Biochemist: What is the target, and where does the binder sit?

Structural biologist: It is protoporphyrinogen oxidase from Bacillota, possibly just one domain. The site includes a methionine-rich helix from F123 to V134 and loops around I54, N85 and D140. All structures and binding outcomes here are computed, not measured.

Biochemist: The target sequence is MKTMIAYASKSGTAKRCAERLAARIPGSALVDLHREKPDPSGYDQVIVGGSVRIGALHRDAKQYLDGAKPVLLKKRLAIFLCAGNEEGVEKVLENNVDPELRAHAERMVSFGGELNPEHLGGFERMMMKMVTKVANSEKDKLPKLFPERVDALAELFK

Our first reference, the design to beat, is a three-helix minibinder: DDADAARARPVHARLMRYVRENPNISLVVVGIEVMDEFDEGQADLGREVLRDVLAYLLEQRARQ

This is the structural model for those sequences.
Amino acid sequence: MKTMIAYASKSGTAKRCAERLAARIPGSALVDLHREKPDPSGYDQVIVGGSVRIGALHRDAKQYLDGAKPVLLKKRLAIFLCAGNEEGVEKVLENNVDPELRAHAERMVSFGGELNPEHLGGFERMMMKMVTKVANSEKDKLPKLFPERVDALAELFK
Amino acid sequence: DDADAARARPVHARLMRYVRENPNISLVVVGIEVMDEFDEGQADLGREVLRDVLAYLLEQRARQ
Repeated sequence: MKTMIAYASKSGTAKRCAERLAARIPGSALVDLHREKPDPSGYDQVIVGGSVRIGALHRDAKQYLDGAKPVLLKKRLAIFLCAGNEEGVEKVLENNVDPELRAHAERMVSFGGELNPEHLGGFERMMMKMVTKVANSEKDKLPKLFPERVDALAELFK
Repeated sequence: DDADAARARPVHARLMRYVRENPNISLVVVGIEVMDEFDEGQADLGREVLRDVLAYLLEQRARQ
């Protein structure tokens, strides 16, 4: 089975998740949708995913899904999100992925989100300070990353 | 600057709509999403947008 993993990443989380998928699916091609829009016709299986911000799937991932839809409907397809708001995942899929692609995809999954401490400059630390001053520790949890969901998707598409 | 403000207004409107639709969203998640929409060159606008969104969510929580 020839697999392509196409991703669009805002902060690096979706990229790292896509890399984890590629490491677990032998012979897969890993494609950054910011750099190119690959032709899915040469693949048997396609995994497409990206980061979610403010209820929106990354533009490059959404554009790829929409543009490649006729071919993707003929392939074994999975869609992933990297979304920090777990409760909002179903609505994101509904609002951002064409209904035919949603019905066709064998799996649609969110890997969750994360606060990336390696990218926290003074501006980002100031912003988080504003949040923590008013946050409720019970209601306002950090986003959670679910690497076991990455591994489960990879196992399905091996 | 006026060009920065013009670019910020659509994000502000999108974010206000999003939090109205997701009133139980974590304030930490909101903070991360605002950080990702603005860079250091837009710091004042990002802070203003975040302040408005946090105030809205806190006001909604206080009414419950």

Replaced residues are the binder's, and the partners they touch are the target's. Is Y18E+F38Y predicted to outperform the reference? Y18, in helix 1, lies against I54 and G55 and hydrogen-bonds to N85; loop residue F38 touches F123.

Structural biologist: No, it is predicted to underperform badly. E18 keeps only I54, and Y38 hardly reaches F123. Weaker aromatic packing at either position could be responsible.

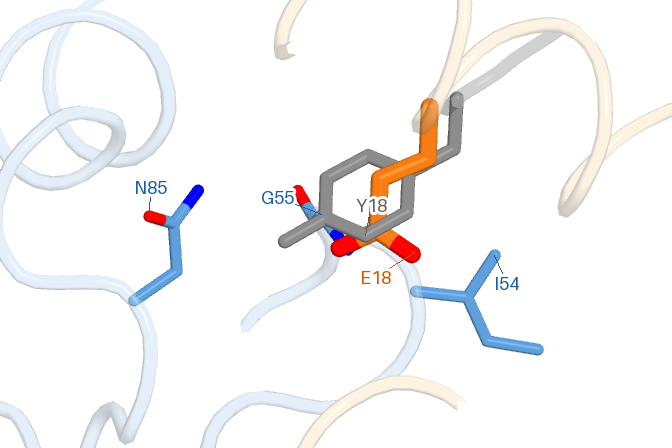
Y18E near target I54, G55 and N85, with the old side chain gray, the new one orange and target residues blue. The close-ups each come from a single predicted structure, whose polar contacts are dashed; only those that persist from model to model count as bonds in the text.

Biochemist: Is E33D+L58Q expected to keep, gain or lose binding? E33, in helix 2, contacts R53 and I54, hydrogen-bonding to the latter's backbone. L58, in helix 3, touches V134.

Structural biologist: It is expected to keep it, and the reference stays. Those contacts all persist, suggesting that a shorter acid suffices at 33 and that 58 tolerates a neutral polar group.

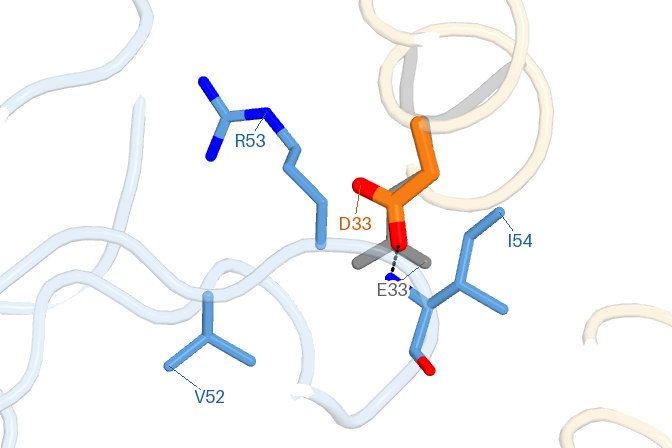
E33D near target V52, R53 and I54.

Biochemist: Does computed binding drop with L27Y+L50W? L27, in helix 2, meets V134 and D140, while L50, in helix 3, rests on M127, M130 and V131.

Structural biologist: Yes, predicted binding drops sharply. Y27 trades packing against D140 for A135, and W50 keeps leucine's partners, but binder S26 loses its hydrogen bond to target K141. The bulky rings may disturb the fit.

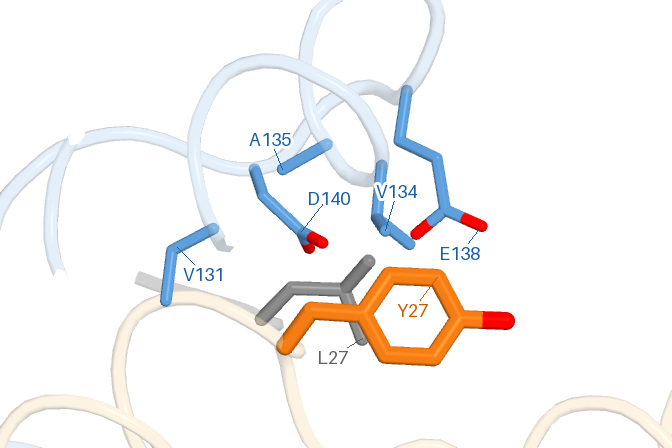
L27Y near target V134, A135 and D140.

Biochemist: Does R47I+L54Y+R61D beat the reference? Along helix 3, R47 touches M126 and M130, L54 touches V131, and R61 forms a salt bridge with D140 beside the like-charged K139.

Structural biologist: No, it is predicted to underperform. Y54 adds V134 and D61 pairs with K139 instead, but I47 loses M126, and binder L50 loses target M127 and V131. Poorer hydrophobic packing may outweigh the relieved repulsion.

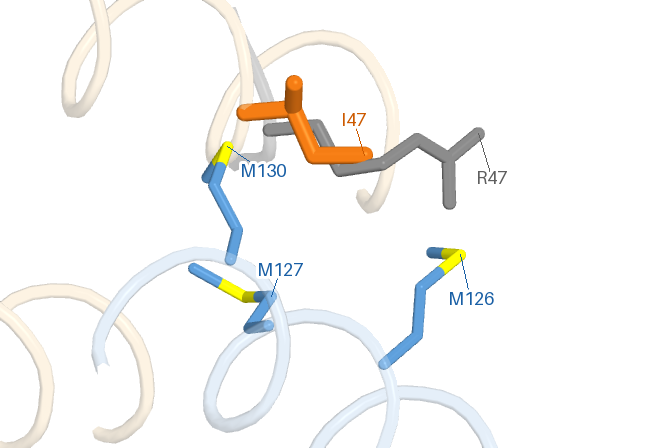
R47I near target M126, M127 and M130.

Biochemist: What is expected of N24K+M35R? Loop residue N24 grazes E87, and M35, in helix 2, nestles against E124, M127 and M128.

Structural biologist: It is predicted to lose binding. K24 only brushes K139, and R35 retains E124 but neither methionine. A charged group probably suits that greasy surface poorly.

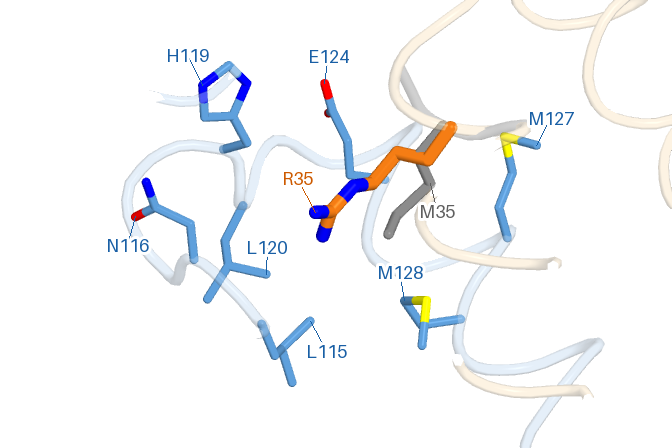
M35R near target E124, M127 and M128.

Biochemist: Judge E37Y+L58M: does modelled binding fall? E37, in helix 2, touches I54, and L58 touches V134.

Structural biologist: Yes, it falls in the prediction. Both positions keep their partners, and binder L54 even gains target M130 and V134, so the contacts don't explain the loss.

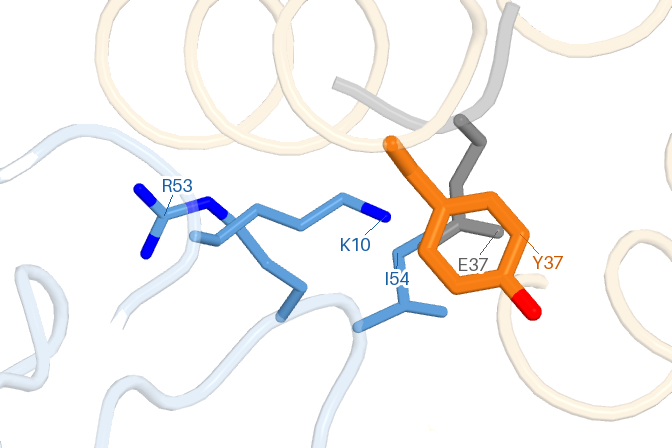
E37Y near target K10, R53 and I54.

Biochemist: Is L27G+L50Q an improvement? These leucines cover V134 and D140, and M127, M130 and V131, respectively.

Structural biologist: No, it is predicted to fare far worse. G27 keeps only the backbone hydrogen bond to D140, and Q50 makes no lasting contact. Leucine's size and hydrophobicity probably matter, and glycine may also loosen the helix.

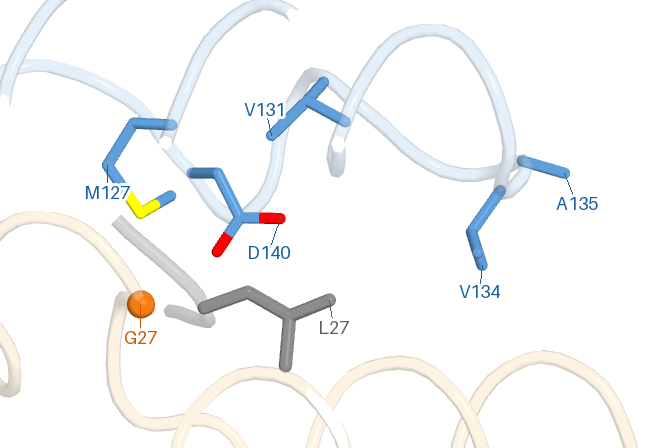
L27G near target V134, A135 and D140.

Biochemist: Would E40R+R61Q be expected to keep, gain or lose binding? Loop residue E40 skims F123, while R61 leans on K139 and pairs with D140.

Structural biologist: A loss is expected. Neither new residue holds on to the target, and binder F38 slips off target F123. The missing salt bridge may contribute.

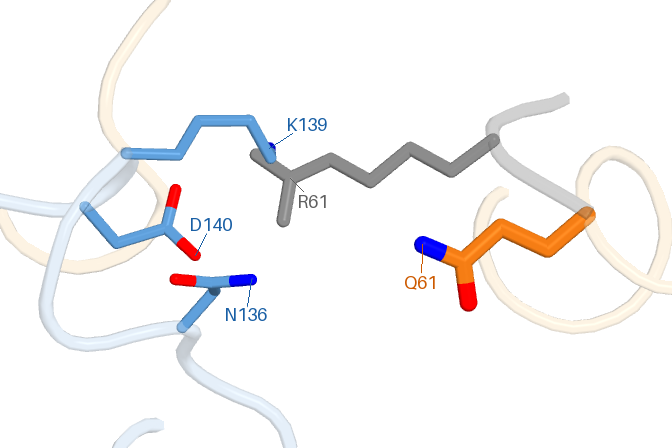
R61Q near target N136, K139 and D140.

Biochemist: Does computed binding drop with I32M+E37Q? In helix 2, I32 sits against L115 and P143, and E37 against I54.

Structural biologist: No, predicted binding climbs, and this candidate becomes the reference. Both positions keep their partners, while binder D36 gains a salt bridge to target K10. Flexible methionine may fit better, or a neutral amide may suit hydrophobic I54; neither is isolated.

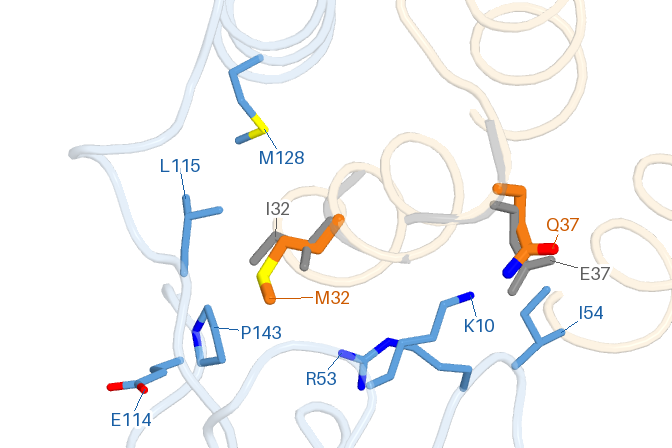
I32M+E37Q near target K10, I54, L115 and P143.

Biochemist: Does M32D+R47M outperform that reference? M32 touches L115 and P143, and R47 touches M126 and M130.

Structural biologist: No, predicted performance is on par, so the reference stands. D32 loses P143 but forms a salt bridge with R53 and hydrogen bonds with N116 and H119. M47 adds M127, while binder D36 leaves target K10 and R53 for N116 and H119. Gains and losses seem to cancel.

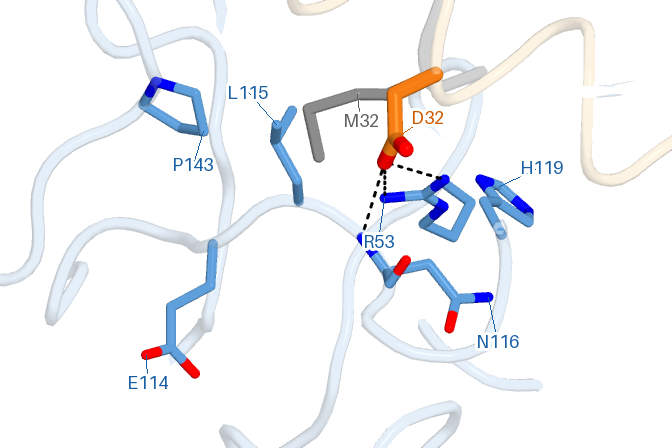
M32D near target R53, L115, N116 and H119.

Biochemist: What is the expectation for D39F+L50R+L58G? Loop residue D39 grazes F123, L50 covers M127, M130 and V131, and L58 meets V134.

Structural biologist: A large loss is predicted, and the binder's placement is too uncertain to read contacts. Putting a charge on the hydrophobic patch and glycine in a helix are plausible causes.

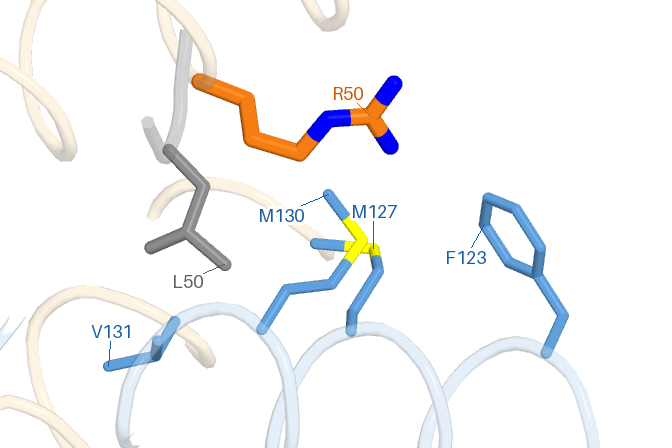
L50R near target M127, M130 and V131.

Biochemist: Does predicted binding drop with E21K+E33D+D36E? E21, in helix 1, makes a backbone hydrogen bond with K91. E33 contacts R53 and I54, and D36, in helix 2, forms salt bridges with K10 and R53.

Structural biologist: Yes, modelled binding drops. K21 loses contact, E36 keeps only R53, and D33 preserves its partners. Since E33D appeared tolerated earlier, the other replacements are likelier causes.

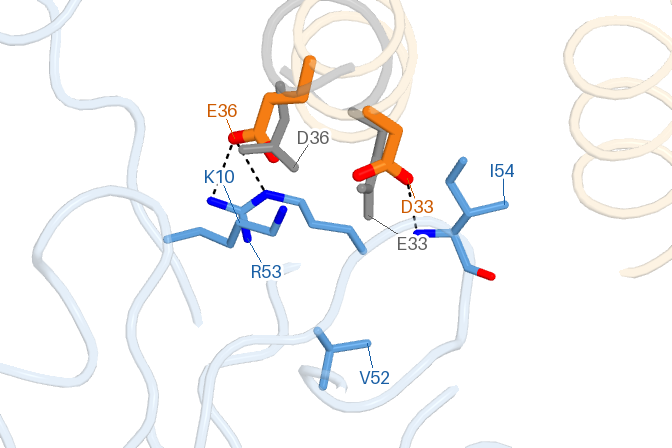
E33D+D36E near target K10, R53 and I54.

Biochemist: Is N24M+V29A better than the reference? N24 brushes E87, and V29, in helix 2, fits against G84, N85 and P143.

Structural biologist: No, it is predicted to be much worse. M24 remains peripheral, while A29 has no stable contact. Alanine is probably too small to fill valine's place.

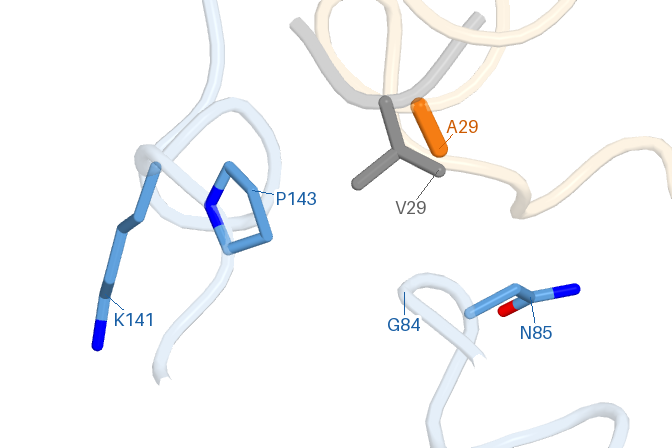
V29A near target G84, N85 and P143.

Biochemist: Is L50E+L58K expected to hold, gain or lose binding? L50 rests on M127, M130 and V131, and L58 on V134.

Structural biologist: It is expected to lose a great deal. K58 still reaches V134, but E50 loses V131. Charges beside nonpolar side chains are costly to strip of water, which may explain it.

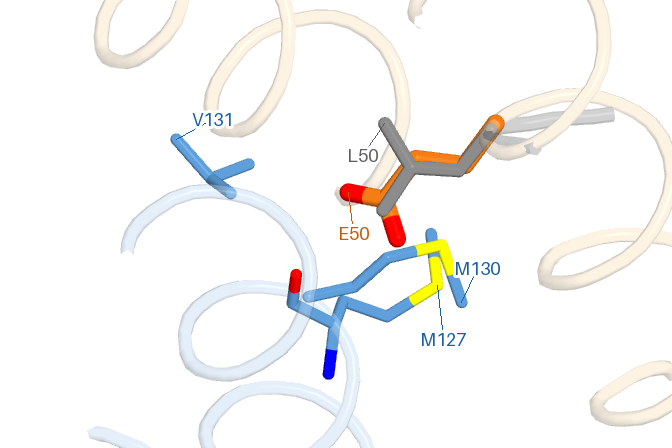
L50E near target M127, M130 and V131.

Biochemist: Does modelled binding decline with I25L+E40L? Both sit in loops, I25 against N85 and E40 now against F123.

Structural biologist: Yes, it is predicted to decline. Both leucines keep those partners, leaving no clear explanation in the contacts.

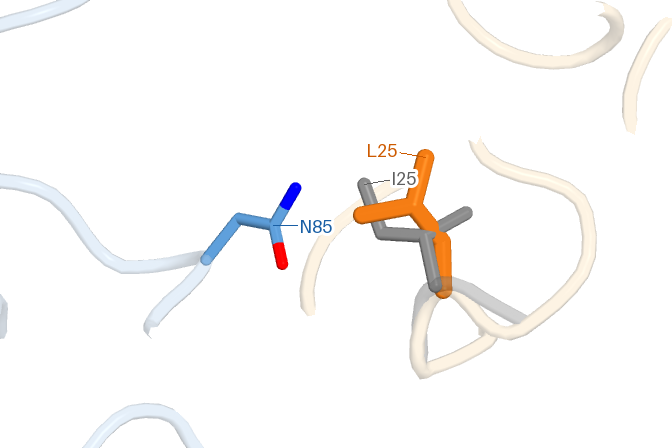
I25L near target N85.

Biochemist: Does V28Y+E33D+D36S outperform the reference? In helix 2, V28 touches D140 and L142, E33 contacts R53 and I54, and D36 pairs with K10 and R53.

Structural biologist: Yes, it is predicted to outperform it and becomes the reference. Y28 adds M128, V131 and A135, and D33 keeps its contacts. S36 gives up both salt bridges but still touches those residues, with a backbone hydrogen bond to K10. The ring's broader hydrophobic reach plausibly helps, though no candidate tests it alone.

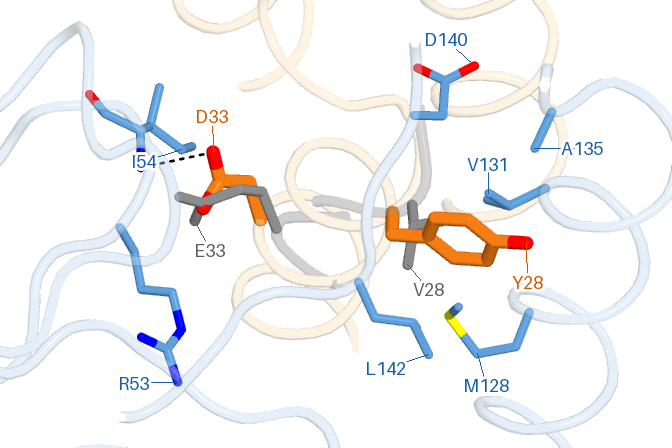
V28Y+E33D near target R53, I54, M128, V131 and A135.

Biochemist: Which design is best overall?

Structural biologist: That one, carrying V28Y+I32M+E33D+D36S+E37Q. It is predicted to bind better than the start, with a confidently modelled interface: DDADAARARPVHARLMRYVRENPNISLYVVGMDVMSQFDEGQADLGREVLRDVLAYLLEQRARQ

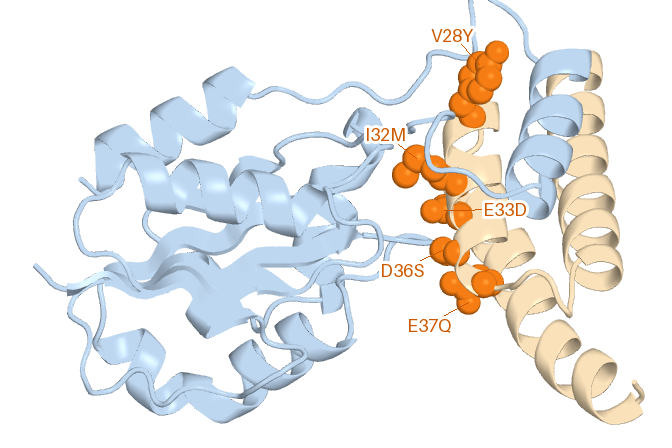
The final complex, with the target pale blue, the binder pale orange and side chains differing from the start as orange spheres.

Biochemist: So what does this target want from a binder?

Structural biologist: The predictions favor hydrophobic coverage of the target's methionine-rich helix by binder L27, Y28, M35, L50 and L54, with F38 against target F123. Along the target's loops, they favor binder Y18 by I54, V29 by G84, an acid at 33 near R53, and R61 paired with D140. Binder M32 with Q37 does well, as does S36 alongside Y28 and D33, while D32 with M47 is tolerated.

They disfavor charge at binder positions 35 and 50, shrinking 29, and swapping leucine at 27 or 50 for much larger, smaller or polar residues. Because replacements always come in groups, each single-position preference remains an inference.